# Designing a minibinder against an antibiotic biosynthesis monooxygenase

The target, an antibiotic biosynthesis monooxygenase from Pseudomonadota: MYAVIFRAKLRHLDDEYGEMAAKLRALAFESYHCLDFTALTEGDNEIAISYWSSLEDIKRWRDDPLHAEAQKIGAQRWYEHYQVEVVEVARRYQSS

The starting binder, 65 residues long: GEEEEVVIERPDGDLVIFHFERRDGDERWTVYHKVRDKDTGKEELQDRMRLSDRNARLLARRLRQ

Predicted starting complex, target first:
Amino acid sequence: MYAVIFRAKLRHLDDEYGEMAAKLRALAFESYHCLDFTALTEGDNEIAISYWSSLEDIKRWRDDPLHAEAQKIGAQRWYEHYQVEVVEVARRYQSS
Amino acid sequence: GEEEEVVIERPDGDLVIFHFERRDGDERWTVYHKVRDKDTGKEELQDRMRLSDRNARLLARRLRQ
Repeated sequence: MYAVIFRAKLRHLDDEYGEMAAKLRALAFESYHCLDFTALTEGDNEIAISYWSSLEDIKRWRDDPLHAEAQKIGAQRWYEHYQVEVVEVARRYQSS
Repeated sequence: GEEEEVVIERPDGDLVIFHFERRDGDERWTVYHKVRDKDTGKEELQDRMRLSDRNARLLARRLRQ
């Protein structure tokens, strides 16, 4: 199992950001087999972690036209900068 | 103070490291995001963040999943 770790330093978030983020999350789950998703925001830091069964699905997700456009808009408008890490994680049964 | 560390492997074998530090009396953690080269062992700092205890613990739990 793999995780994609997104980290961004926020410049400015507008109403379009929330709408785009919701669309992208739904798209990842519905069309690219995203398994799970967690996001947190604190001050000017945003961190999102998504979980995937294959690197191929991550690559297809990365290359999605809407996702690519959102990254371009993000670099121009929402983020000072961002970074994406792909890591390999052990599959786990989640318990509280 | 308190310290915690999460080490995760990239597919290429490099290590992604999140190092969490909190000094006594501080309400927030300082979190370092580092990458260690698998061949040289050299670490490069990618970012430093100040996170609340709640968000630092959430991040650490998700990274360990």

The site lies mainly on the target's β-strands, with nonpolar residues such as I5, L40, I47, I49 and V87 among the charged R7, E42, E85 and E88. Every structure and binding outcome here comes from computation, not measurement. Each mutant is built on, and compared with, the incumbent, the best binder so far. Mutations always refer to the binder.

## Mutant 1

Does Q46M+N55D+R62L tend to improve or spoil predicted binding? It spoils it badly. In the incumbent, Q46 hydrogen-bonds to target Q83, N55 to target E42, and R62 forms a salt bridge with target D36. The mutant has no reliable pose. Methionine and leucine cannot replace those polar links, and aspartate may repel E42, but the causes cannot be separated.

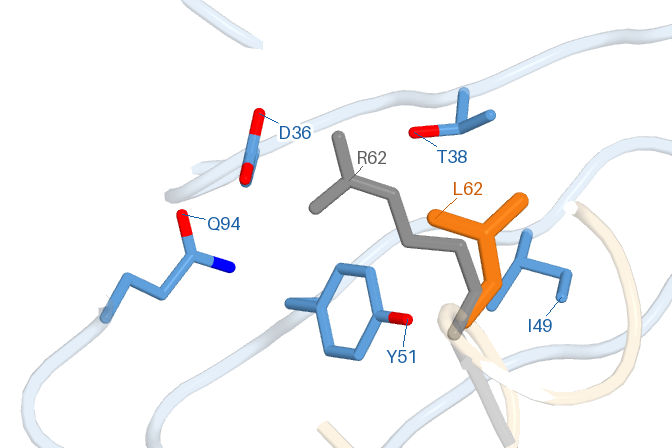
R62L laid onto the earlier pose near target D36, T38 and Y51, with the old side chain gray, the new one orange and target residues blue. Only one of the repeated predictions is pictured each time, with dashes for its possible hydrogen bonds; the text counts only contacts that most of the models share.

## Mutant 2

Would P11Y+D47Y+L51M be a predicted gain or loss? A large loss, with no dependable placement. The incumbent's loop residue P11 rests on target Y2 and V87, D47 pairs with target R7, and L51 lies against target E42. Losing the charge pair or the loop's rigid proline could each contribute.

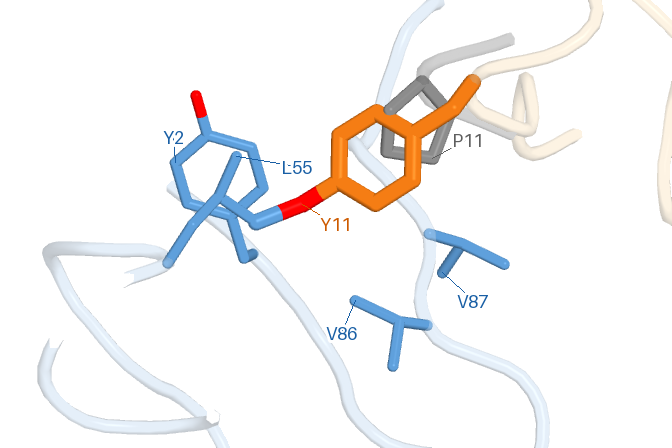
P11Y near target Y2, L55, V86 and V87.

## Mutant 3

Weaker or stronger: the binder with I8W? Weaker, by prediction. I8, in the binder's first strand, sits against target V87. With tryptophan the pose becomes uncertain, suggesting that the ring is too bulky here.

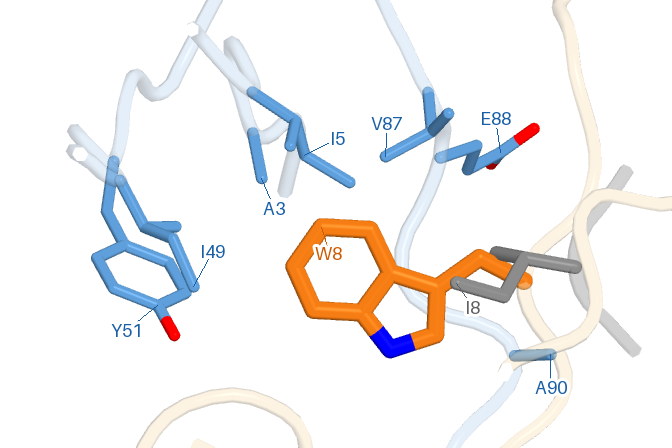
I8W near target I5, V87 and A90.

## Mutant 4

Is M49H+S52N+Q65Y expected to help or hurt binding? It hurts greatly, and no trustworthy pose emerges. In the incumbent's fourth strand, M49 contacts target R7, N45 and I47, and S52 hydrogen-bonds to target E42; the terminal Q65 leans on target Y51. Histidine may fit worse than flexible methionine, though no mutation is tested alone.

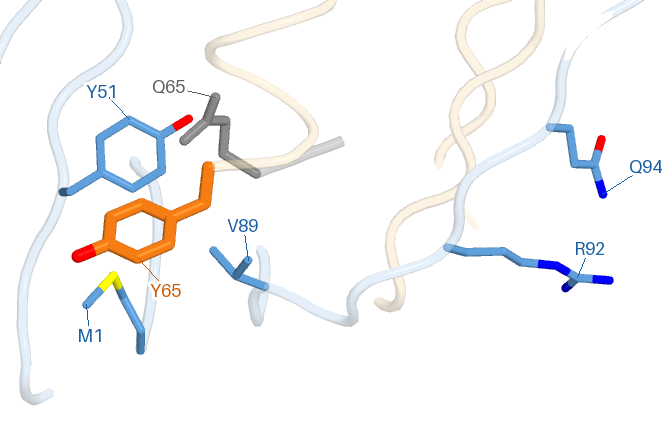
Q65Y near target M1, Y51 and R92.

## Mutant 5

Is R62T a gain or a loss for modelled binding? A large loss. From the binder's helix, R62 makes its salt bridge to target D36, hydrogen-bonds to target T38 and has a backbone-mediated bond with target Y51. The mutant cannot be placed reliably. Threonine lacks arginine's reach and charge, and its β-branching may also disturb the helix.

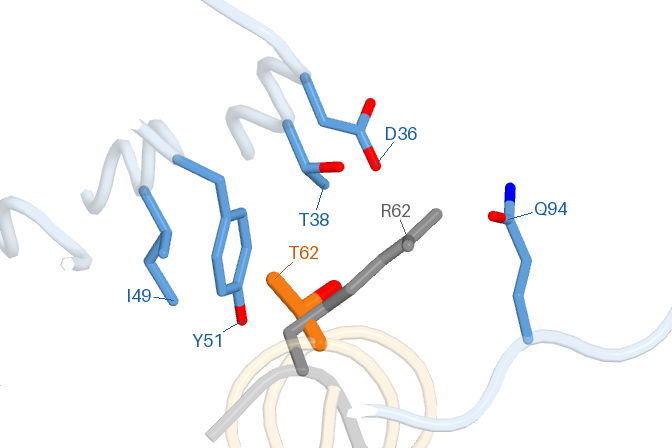
R62T near target D36, T38 and Y51.

## Mutant 6

Does H33Q+M49Y+R62L predict a weaker or a stronger binder? A much weaker one, with an unresolved pose. The incumbent's H33, in the third strand, hydrogen-bonds to target R7 and E85. Its replacement comes with a bulkier residue where M49 meets target I47, and with loss of the charge facing target D36, so blame stays shared.

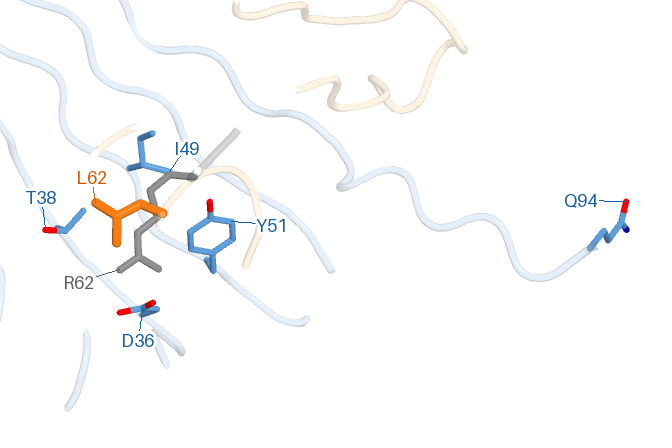
R62L near target D36, T38 and Y51.

## Mutant 7

Should Q46A+D47T+N55F improve or spoil the computed interaction? It spoils it severely, leaving no credible pose. The mutations remove the side chains that bond to target Q83, R7 and E42, respectively. Phenylalanine might suit nearby target L40, but it cannot donate a hydrogen bond to E42 as asparagine does.

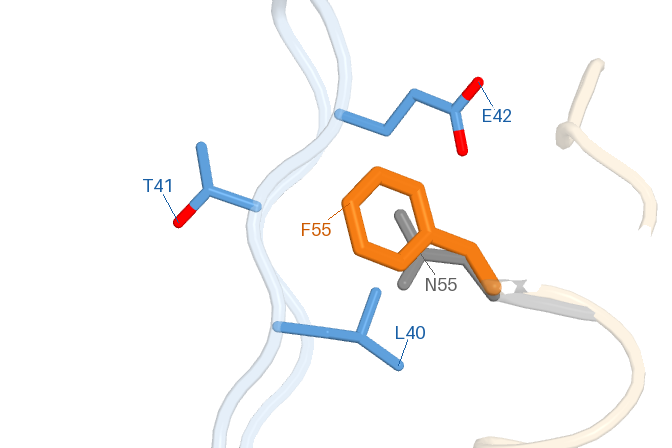
N55F laid onto the earlier pose near target L40, T41 and E42.

## Mutant 8

Gain or loss in predicted binding: P11W+R62N+L63Y? A loss. The incumbent's L63 nestles against target I5 and I49, and P11 against target Y2 and V87. Large rings may crowd both spots, while asparagine gives up the salt bridge to target D36. The pose is too uncertain to tell which matters.

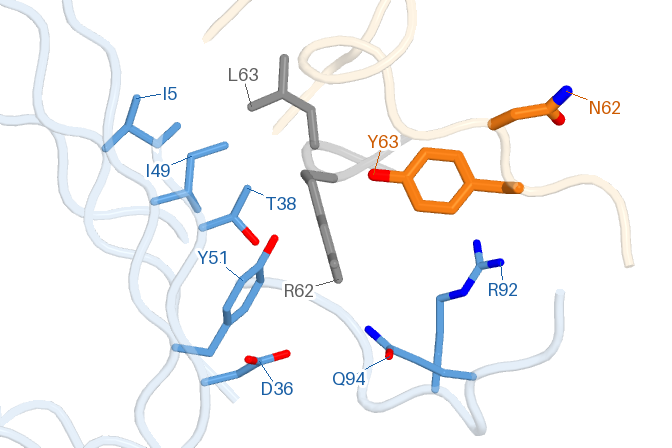
L63Y and R62N laid onto the earlier pose near target I5, D36, I49 and Y51.

## Mutant 9

Is the binder with E9R predicted to be weaker or stronger? Much stronger, and it becomes the incumbent. Position 9, in the first strand, keeps its backbone-to-backbone hydrogen bond with target E88. Binder P11 gains contact with target V86 and R62 with target Y51, while F18 and H33 lose packing against target I5 and E85, respectively.

These shifts hardly explain so large an effect. Charge is a plausible reason: glutamate beside target E88 should repel it, whereas arginine complements it, even though no salt bridge appears.

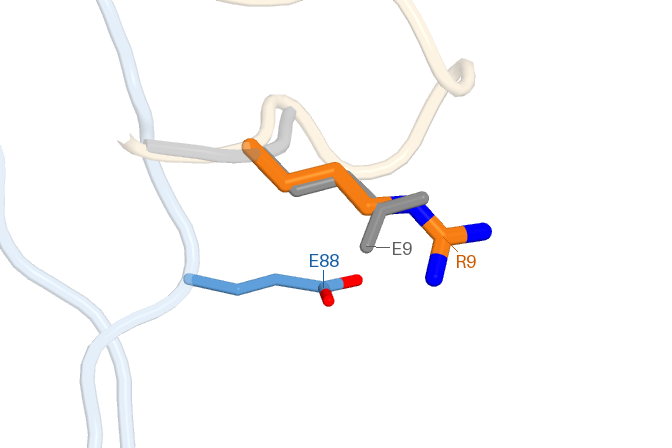
E9R beside target E88.

## Mutant 10

Does R9I+R50H+L59Y tend to improve or spoil modelled binding? It spoils it badly, and the pose is no longer dependable. The incumbent's R50 only grazes target E42, while L59 lies against target I47. Removing positive charge near target glutamates, or crowding I47 with tyrosine, could be responsible.

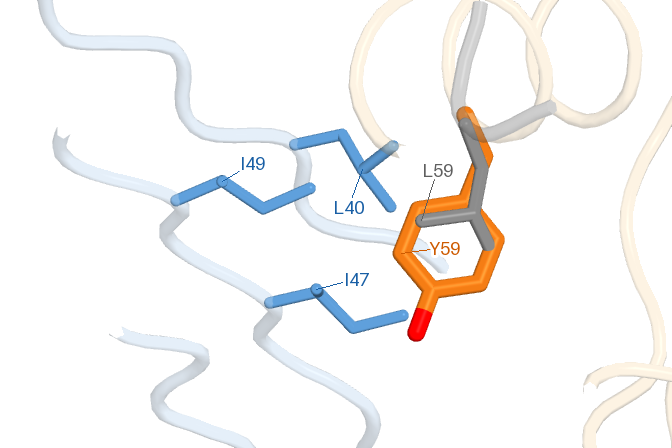
L59Y laid onto the earlier pose near target L40, I47 and I49.

## Mutant 11

Would R62S be a gain or a loss for predicted binding? A loss. Serine keeps the backbone-mediated bond with target Y51 but gives up arginine's links to target D36 and T38. It also removes a positive charge close to target R91, and binder N55 gains a hydrogen bond to the backbone of target T41. Apparently these benefits fall short of the cost.

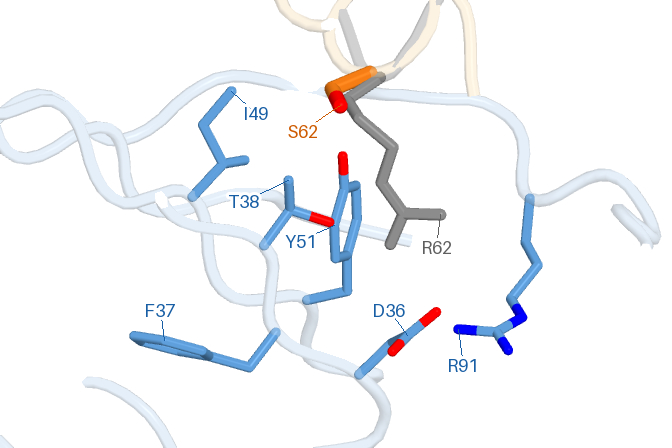
R62S near target D36, T38, Y51 and R91.

## Mutant 12

Weaker or stronger: the binder with R9F+H33F+L63P? Far weaker in the prediction, and the pose shifts. F9 keeps the backbone bond to target E88, and F33 trades hydrogen bonds for packing on target R7 and I47. P63 leaves target I5 and I49 for target M1, Y51 and R91. Binder P11 and V16 lose contacts along target V86 to E88. Proline may distort the helix, but it is not tested alone.

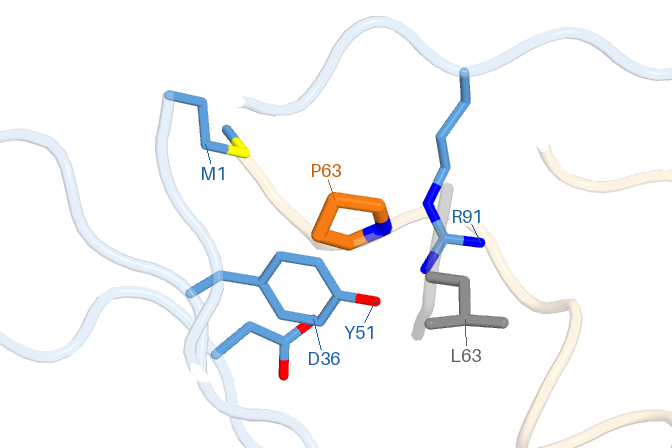
L63P near target M1, Y51 and R91, with the old binder laid onto the new pose.

## Mutant 13

Is L63I expected to improve or spoil binding? It spoils it greatly. Leucine fits against target I5 and I49, yet its isomer yields no reliable pose. Shape therefore seems to matter beyond hydrophobicity: isoleucine branches closer to the backbone and is less comfortable in a helix.

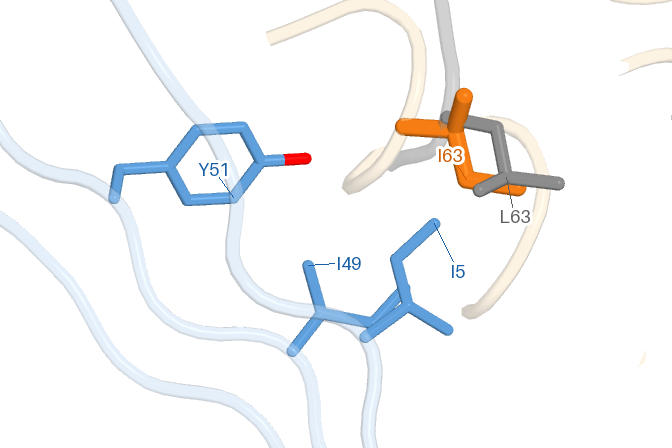
L63I near target I5, I49 and Y51.

## Mutant 14

Is I8L+F18Y+R62S a computed gain or loss? A gain, and all three mutations enter the incumbent. L8 keeps the contact with target V87. In the second strand, Y18 settles against target I5, which F18 only brushed. S62 retains just the bond with target Y51. Elsewhere, binder P11 reaches target L55 and binder N55 bonds to the backbone of target T41, while binder Q46 loses its bond to target Q83.

Since R62S alone is unfavorable in the same background, I8L, F18Y or their combination presumably outweighs it. Neither can be credited individually.

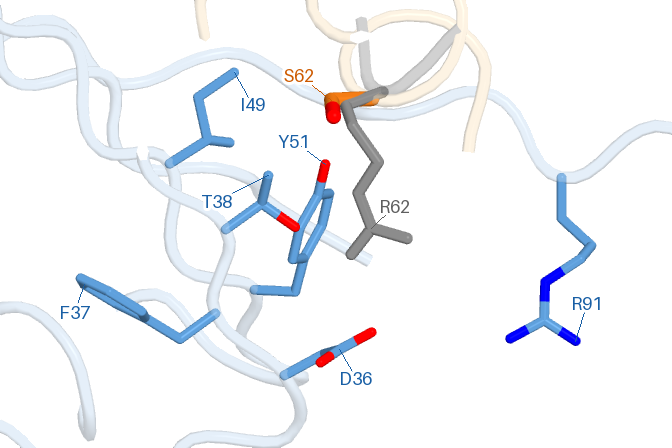
R62S near target D36, T38, Y51 and R91.

## Mutant 15

Does H33I make the modelled binding weaker or stronger? Stronger, and this is the new incumbent. Histidine's hydrogen bonds to target R7 and E85 give way to isoleucine packing against R7. Binder D47 stops packing on R7 but keeps their salt bridge. Isoleucine favors strands and may suit the nonpolar stem of arginine, while the lost bonds may barely have repaid the cost of shedding water.

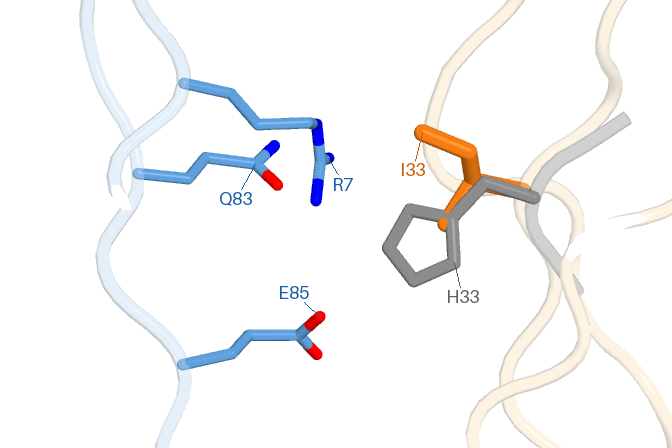
H33I near target R7, Q83 and E85.

## Mutant 16

Does R10N tend to improve or spoil predicted binding? It seems to do neither, so the incumbent stays. R10 forms a salt bridge with target E85 in the starting binder, but by now only skims target E85 to E88, and asparagine is similarly peripheral. Binder Y18 gains hydrogen bonds to target R7 and E85 while V16 loses contact with E85, with no clear net benefit.

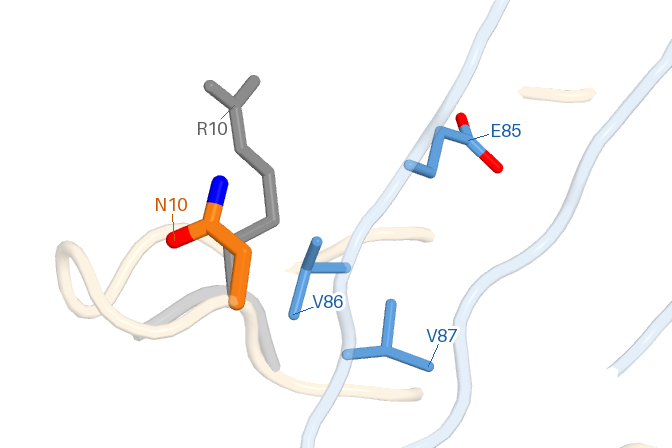
R10N near target E85, V86 and V87.

## Mutant 17

Would V35M be a gain or a loss in the prediction? Neither one, and it is not kept. V35, in the third strand, scarcely reaches target E85, and methionine makes no lasting contact. There seems to be little at stake here.

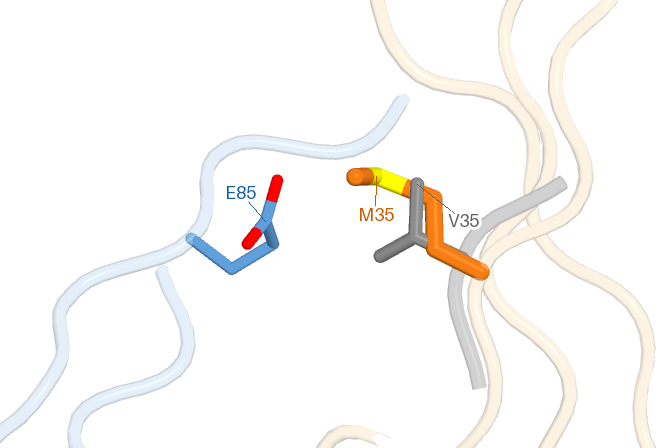
V35M near target E85.

## Mutant 18

Weaker or stronger: the binder with A60L? Neither, as modelled, so alanine stays. Both residues suit a helix, and neither makes steady contact with the target. Binder L63 loses its contact with target I5, without an evident penalty.

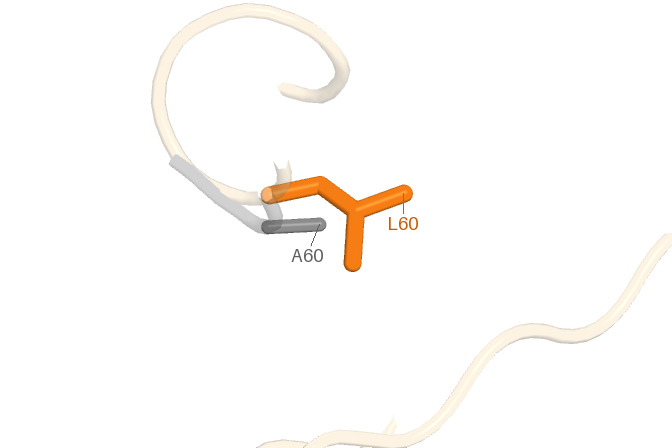
A60L, with no target residue close enough to be drawn.

## Mutant 19

Is Q65M expected to improve or spoil binding? It seems to do neither, and the incumbent stands. Glutamine and methionine, similar in length, both rest on target Y51, suggesting that this terminal contact does not need the amide.

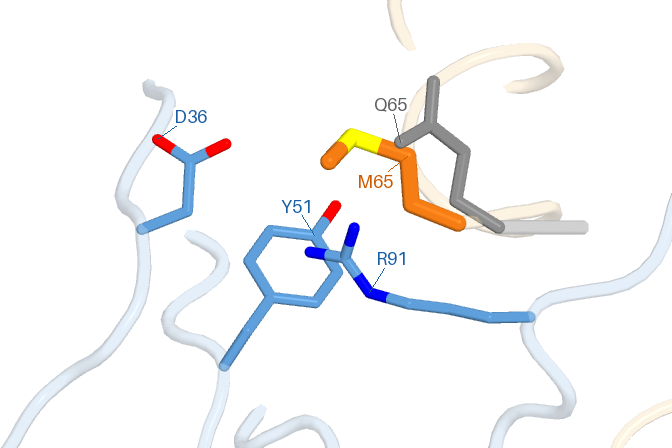
Q65M near target D36, Y51 and R91.

## What the target wants

The best design is mutant 15, which carries I8L+E9R+F18Y+H33I+R62S. It has a confidently modelled interface and is predicted to bind far better than the starting binder.

Its sequence: GEEEEVVLRRPDGDLVIYHFERRDGDERWTVYIKVRDKDTGKEELQDRMRLSDRNARLLARSLRQ

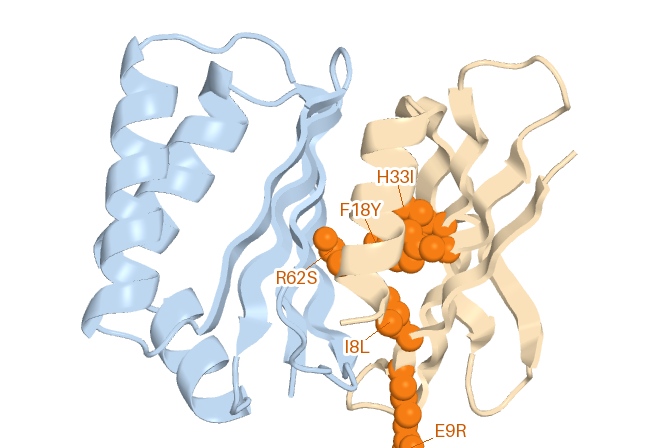
The final complex, with the target pale blue, the binder pale orange and side chains that differ from the start as orange spheres.

The predictions favor a first strand that bonds through its backbone to target E88, with arginine rather than glutamate at binder position 9. Around it, modest nonpolar side chains at binder positions 8, 11 and 16 cover target V86 and V87, and binder Y18 rests on target I5. Target R7 is best served here by isoleucine at binder position 33, alongside a salt bridge from binder D47.

The favored design also keeps the small polar S52 and N55 hydrogen-bonded to target E42, and uses M49, L58, L59 and L63 to cover target L40, I47 and I5. Most of these positions change only in groups or not at all, so their individual requirements remain uncertain. At binder position 62, arginine is preferred in single comparisons, although serine is tolerated in combination with L8 and Y18.

The predictions argue against tryptophan at binder position 8, β-branched residues at 62 or 63, and stripping several polar contacts at once. The mutations tried at binder positions 10, 35, 60 and 65 make little predicted difference.